# Side-chain variants of a minibinder against a bacterial ArsC family transcriptional regulator

Target, an ArsC family transcriptional regulator: MLFICYPKCTTCQKARKWLEEHKMQYTERNIATNNPTYEELKTWHEKSGLPLKRFFNTSGMIYREMQLKDKLPSMSEEEQLKLLATDGMLVKRPILITEDKVLVGFKEADWDTLERSLQG

Starting minibinder, 91 residues: GGLELMRKRAILREAERILEKHKRLAKGNERELRRKFGDNPRKVEFVRKAMIELMEIFTKAVLADPTESVLEELRNELEELFLEVRELINQ

Predicted starting complex, target first:
Amino acid sequence: MLFICYPKCTTCQKARKWLEEHKMQYTERNIATNNPTYEELKTWHEKSGLPLKRFFNTSGMIYREMQLKDKLPSMSEEEQLKLLATDGMLVKRPILITEDKVLVGFKEADWDTLERSLQG
Amino acid sequence: GGLELMRKRAILREAERILEKHKRLAKGNERELRRKFGDNPRKVEFVRKAMIELMEIFTKAVLADPTESVLEELRNELEELFLEVRELINQ
């Protein structure tokens, strides 16, 4: 599985600890220095089944500076994906990509549920 | 019931501790921002306002739904914003 994170982020550090404690095998990728591409984000969004807004780092300063709360409703999905691909710091982290699922953000209950589904 | 009220009270006490910590961090961060970016008061005000507004969102959201899940999510959002502020100061 692929683990997209910002290493300095405490939420990402908690998620990494979860992965290691649960003996999960993963490849780590730095969201800031190796940011997601348009094609990756499009694929991950489709696989996630989540609203595209969930992929934005809405509490971040860049999101606020660009006034995206007000602008996103008038943007197409293509425009939003292109915007997300411009700067990894706009993207919600961590992201966990498996064969079947894409998890956005770290919630231990959601990640525990994923683990159970991989075992059965 | 009484157990649910005790859990709600515990969550609200923890939220208060988190909020007070971040209020103190925000004051220190503001001083450092003014020191580093004294020639750009709009930038200082923007960052100060971002910290205050997220702390207000934190408070309103936890009061509206005092659960472990809401507390954890909002604590993580505060921590991420304050990390971004520290990185800005330390550039």

The target site combined loops and helices. It included basic residues (Lys8, Lys14, Arg64, Arg93, Lys107), small polar residues (Thr10, Thr11, Ser59) and nonpolar surfaces at Tyr6 and Met61. The binder faced it with helices 2 and 3. All structures and binding effects here were computed, and experiments might show otherwise.

Each round applied a binder edit to the current lead, initially the starting design, and was judged against that lead.

## 1. p.Ala50Asp

Binder Ala50, in helix 2, rested against target Arg64. Aspartate here was predicted to destabilize the complex strongly, and no reliable binding arrangement emerged. Although aspartate can pair with arginine, this position may have lacked room for a carboxylate.

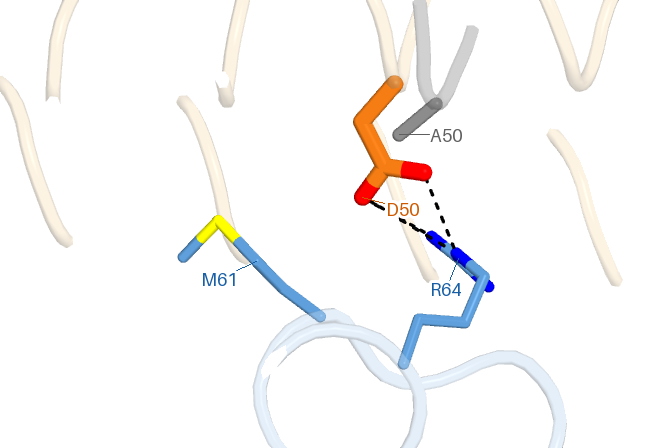
The p.Ala50Asp edit, with the old side chain in gray, the new one in orange and target Met61 and Arg64 in blue. Only one of the repeated predictions is pictured each time, with dashes for its possible hydrogen bonds; only those that persist from model to model count as bonds in the text.

## 2. p.Asn76Ser

In helix 3, binder Asn76 touched target Thr11 and hydrogen-bonded to target Lys14. The predicted effect of serine was roughly neutral, and the edit was not kept. Ser76 hydrogen-bonded to target Thr11, so one polar contact plausibly substituted for another.

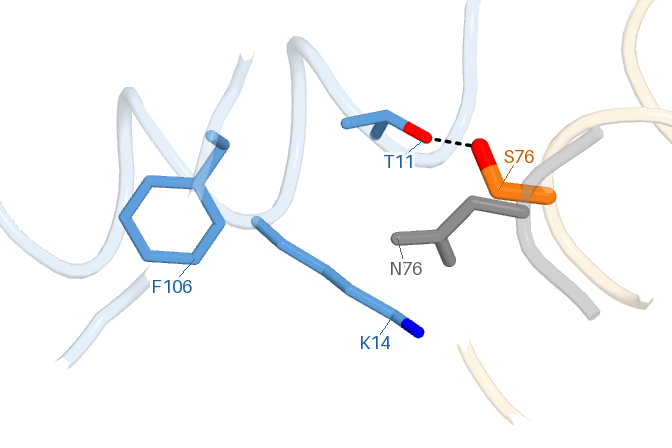
The p.Asn76Ser edit with target Thr11, Lys14 and Phe106.

## 3. p.Lys49Ser

Binder Lys49, in helix 2, only grazed target Arg64. Serine left predicted stability essentially unchanged, and the current lead stood. Ser49 gained a hydrogen bond to that arginine, which apparently added little at the rim of the interface.

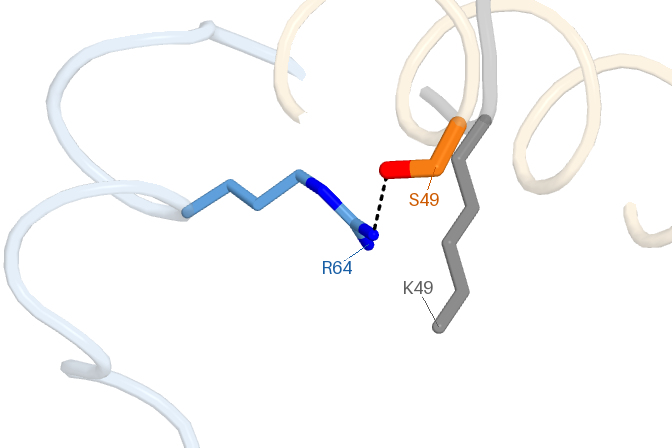
The p.Lys49Ser edit beside target Arg64.

## 4. p.Leu81Glu

Binder Leu81, in helix 3, lay against target Met61. Glutamate had a large negative predicted effect. The binder could not be placed with confidence, probably because a charged group is a poor partner for nonpolar methionine.

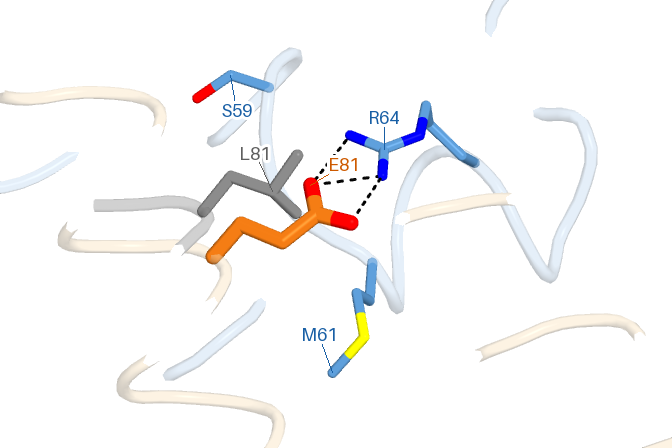
The p.Leu81Glu edit with target Ser59, Met61 and Arg64.

## 5. p.Ala50Tyr

This edit put an aromatic ring where binder Ala50 met target Arg64. The predicted effect was strongly negative, with no dependable bound structure. Together with round 1, this suggested a space too tight for much more than a methyl group.

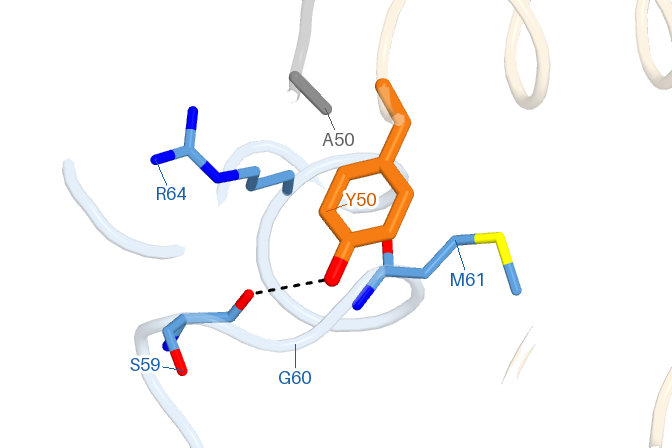
The p.Ala50Tyr edit with target Ser59, Gly60, Met61 and Arg64.

## 6. p.Phe46Glu

The ring of binder Phe46, in helix 2, covered target Arg64 and Glu65. Glutamate was predicted to destabilize the complex severely. The binding geometry became uncertain, perhaps because the edit removed a broad packing surface and brought negative charge near target Glu65.

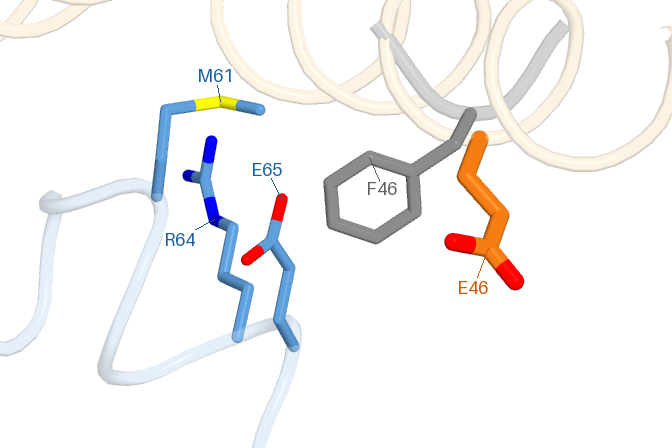
The p.Phe46Glu edit with target Met61, Arg64 and Glu65.

## 7. p.Glu77Asp

Binder Glu77, in helix 3, contacted target Ser59. Shortening it to aspartate was predicted to stabilize the complex, and this variant replaced the starting design as the current lead. Asp77 kept the contact and added a salt bridge to target Lys92. The shorter side chain likely positioned the same charge more favorably.

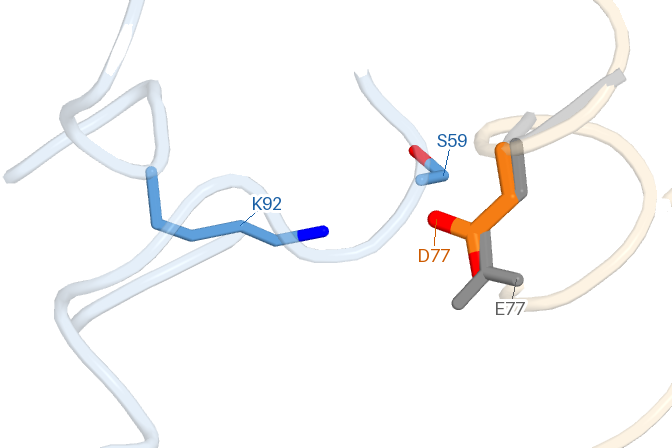
The p.Glu77Asp edit with target Ser59 and Lys92.

## 8. p.Asn76Leu

Leucine replaced binder Asn76, the neighbor of target Thr11 and hydrogen-bond partner of target Lys14. The predicted effect was large and negative, and no convincing bound arrangement was found. Since serine had been tolerated, hydrogen-bonding ability seemed more important here than matching the size of asparagine.

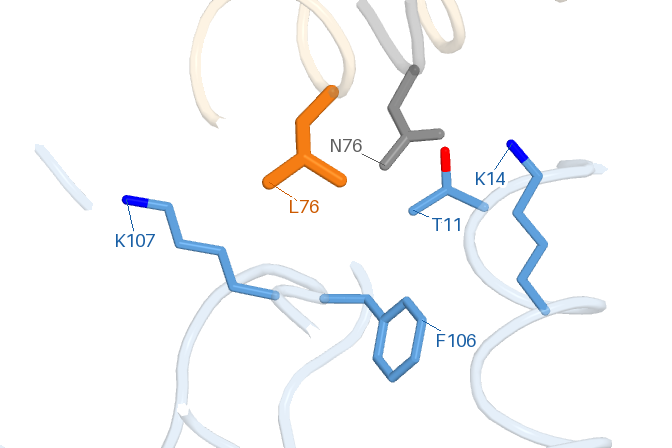
The p.Asn76Leu variant laid onto the earlier design's pose, with target Thr11, Lys14, Phe106 and Lys107.

## 9. p.Glu79Lys

Binder Glu79, in helix 3, hydrogen-bonded to target Thr10 and formed a salt bridge with target Lys14. Reversing its charge was predicted to destabilize the complex greatly. No trustworthy placement resulted, consistent with attraction to that lysine turning into repulsion.

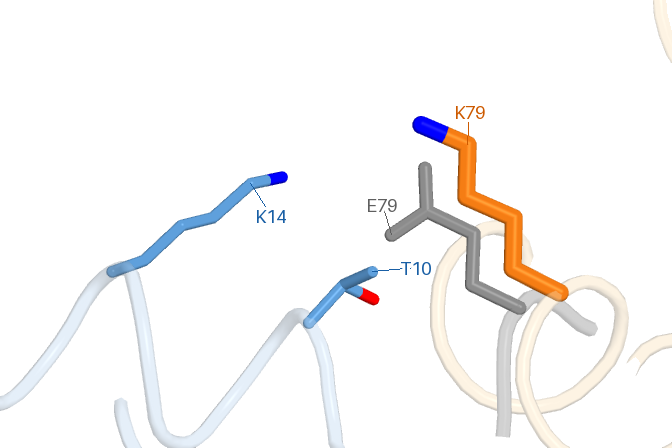
The p.Glu79Lys edit with target Thr10 and Lys14.

## 10. p.Glu87Leu

Late in helix 3, binder Glu87 touched and hydrogen-bonded to target Tyr6 and paired with target Lys8. Leucine had an approximately neutral predicted effect and was not carried forward. Leu87 retained only the packing against tyrosine, while binder Asn76 gained a hydrogen bond to target Thr11. The lost polar contacts were presumably either minor or compensated.

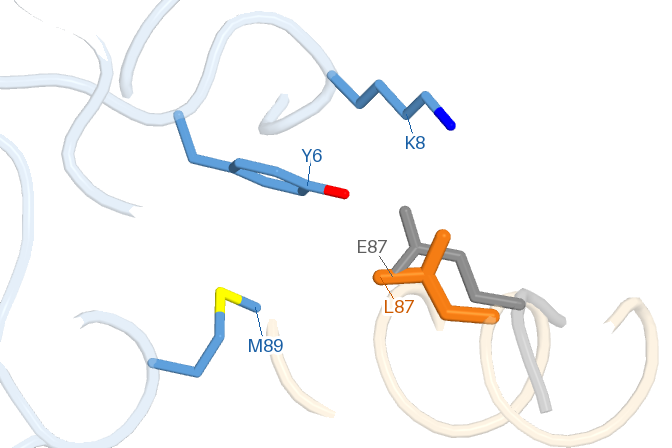
The p.Glu87Leu edit with target Tyr6, Lys8 and Met89.

## 11. p.Leu54Glu

Binder Leu54, in helix 2, sat against target Ser59. The predicted effect of glutamate was positive, and it joined Asp77 in the current lead. Glu54 kept the packing, hydrogen-bonded to the serine and formed a salt bridge with target Arg64. An acid probably suited this polar, positively charged patch better than a hydrocarbon.

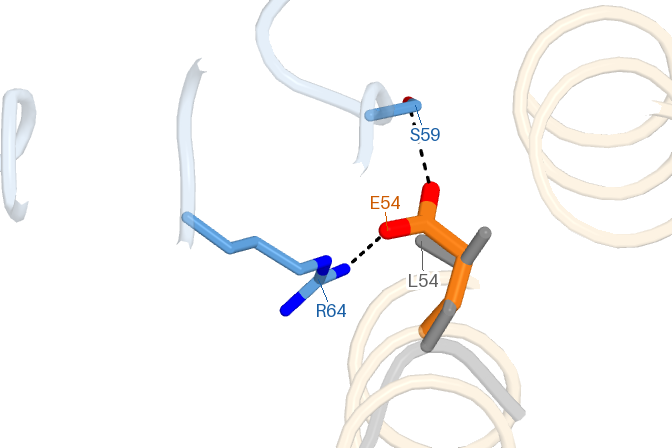
The p.Leu54Glu edit with target Ser59 and Arg64.

## 12. p.Glu84Arg

In the current lead, Glu84 of helix 3 lay against target Gly60 and Met61. It also hydrogen-bonded to the target's Asn57 and Met61 backbone and paired with target Arg93. Arginine was predicted to destabilize the complex sharply, leaving no well-defined binding mode. A bulky cation could probably neither accept those hydrogen bonds nor sit comfortably beside another arginine.

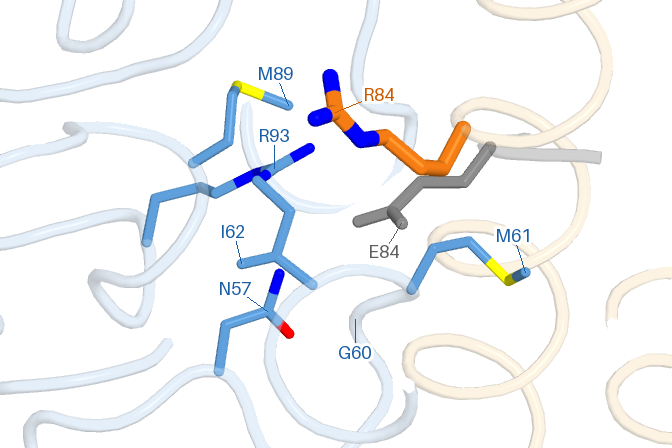
The p.Glu84Arg edit with target Asn57, Gly60, Met61, Ile62, Met89 and Arg93.

## 13. p.Glu80Asn

Binder Glu80, in helix 3, leaned on target Arg93 and formed a salt bridge with it. Asparagine had a positive predicted effect and entered the current lead. Asn80 hydrogen-bonded to target Asn57, Ser59 and Arg93. Target Ser59 also gained a hydrogen bond to the backbone of binder Asp77, while losing the one to binder Glu54. An amide both donates and accepts hydrogen bonds, and this network may have outweighed the lost salt bridge.

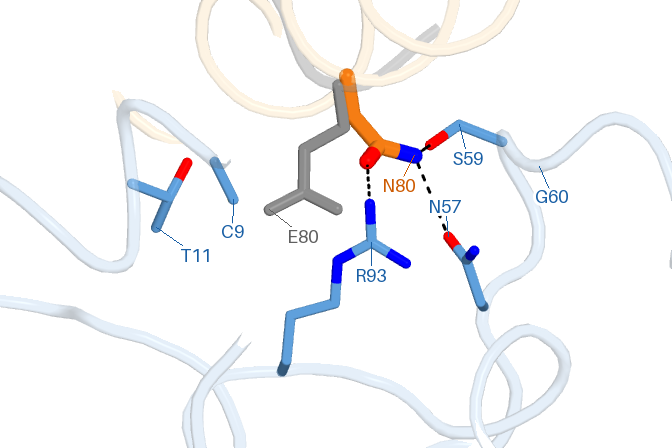
The p.Glu80Asn edit with target Cys9, Thr11, Asn57, Ser59, Gly60 and Arg93.

## 14. p.Leu81Tyr

Tyrosine replaced binder Leu81 at its contact with target Met61. The predicted effect was strongly negative. Tyr81 reached target Gly60, Met61 and Arg64, but binder Phe46 and Ala50 lost contact with target Met61, as did binder Glu54 with target Ser59. The larger ring may have crowded helix 2 away. With round 4, this pointed to a preference for a medium-sized nonpolar residue.

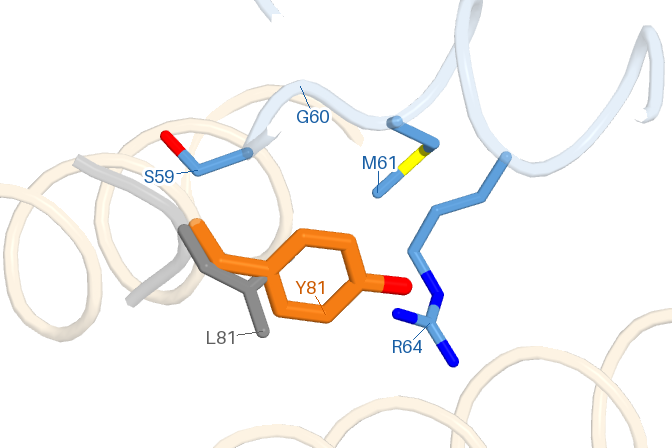
The p.Leu81Tyr edit with target Ser59, Gly60, Met61 and Arg64.

## 15. p.Glu84Asp

This edit shortened binder Glu84, which engaged target Asn57, Gly60, Arg93 and the Met61 backbone. It was predicted to destabilize the complex markedly. Asp84 kept the salt bridge and backbone hydrogen bond but lost the bond to target Asn57, and binder Glu73 no longer paired with target Lys107. Reach therefore seemed to matter alongside charge, although these changes did not fully explain so large an effect.

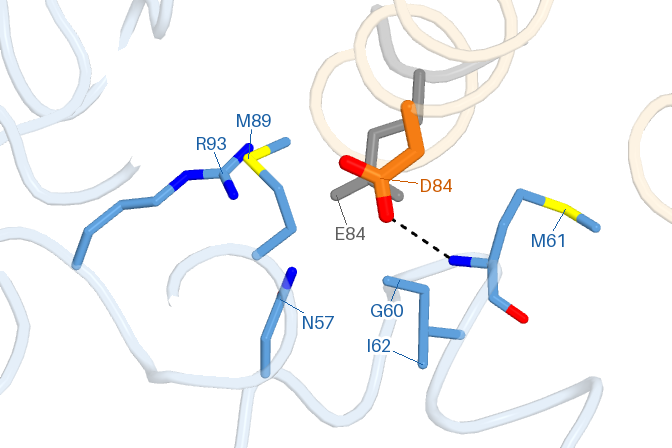
The p.Glu84Asp edit with target Asn57, Gly60, Met61, Ile62, Met89 and Arg93.

## 16. p.Leu83Tyr

Binder Leu83, in helix 3, nestled against target loop residues Tyr6, Lys8 and Cys9. Tyrosine was predicted to stabilize the complex and was retained. Tyr83 touched the same residues, possibly covering them more fully with its ring. Elsewhere, binder Glu72 gained contacts with target Lys107 and the Glu108 backbone, while hydrogen bonds to target Thr10 and Thr11 were lost, so the contacts offered no single explanation.

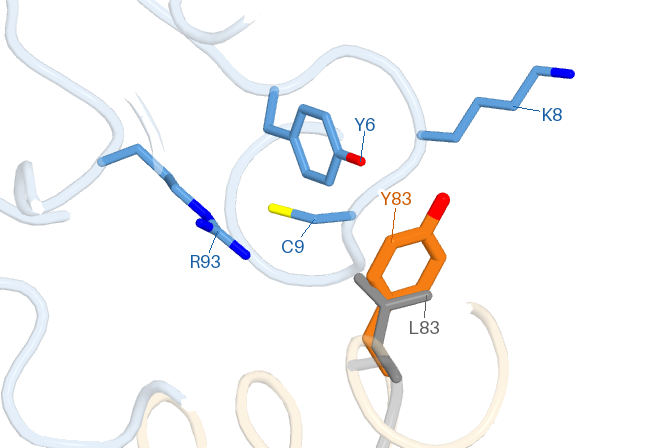
The p.Leu83Tyr edit with target Tyr6, Lys8, Cys9 and Arg93.

## Final design and target preferences

The best design overall carried p.Leu54Glu/p.Glu77Asp/p.Glu80Asn/p.Leu83Tyr, with a large positive predicted effect relative to the start and a confidently modelled interface.

Final sequence: GGLELMRKRAILREAERILEKHKRLAKGNERELRRKFGDNPRKVEFVRKAMIEEMEIFTKAVLADPTESVLEELRNDLENLFYEVRELINQ

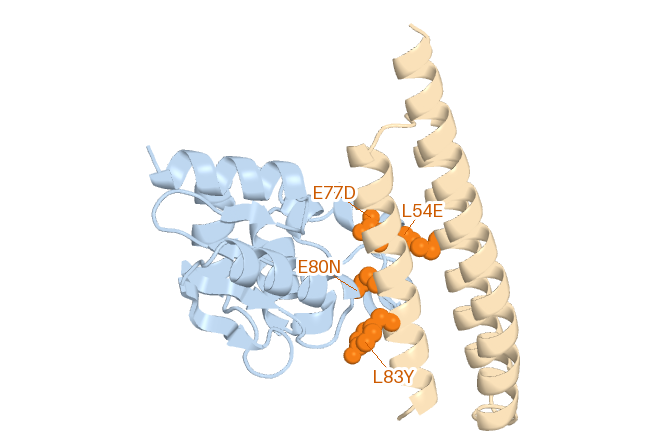
The whole final complex, with the target in pale blue, the binder in pale orange and side chains differing from the start as orange spheres.

The predictions favored closely fitted nonpolar packing around target Met61 and Arg64, supplied by the binder's aromatic Phe46, small Ala50 and medium-sized Leu81. Against the target loop from Tyr6 to Cys9, they preferred tyrosine to leucine at binder position 83.

They also favored acids of suitable length opposite the target's basic residues: binder Glu54 at target Arg64, binder Asp77 at target Lys92, binder Glu79 at target Lys14 and binder Glu84 at target Arg93. Neutral hydrogen-bonding side chains suited binder positions 76 and 80, while positions 49 and 87 each tolerated the substitution tried.

The changes to avoid in the binder, according to the predictions, were acids at 46 or 81, larger side chains at 50 or 81, a nonpolar residue at 76, positive charge at 79 or 84, and a shorter acid at 84.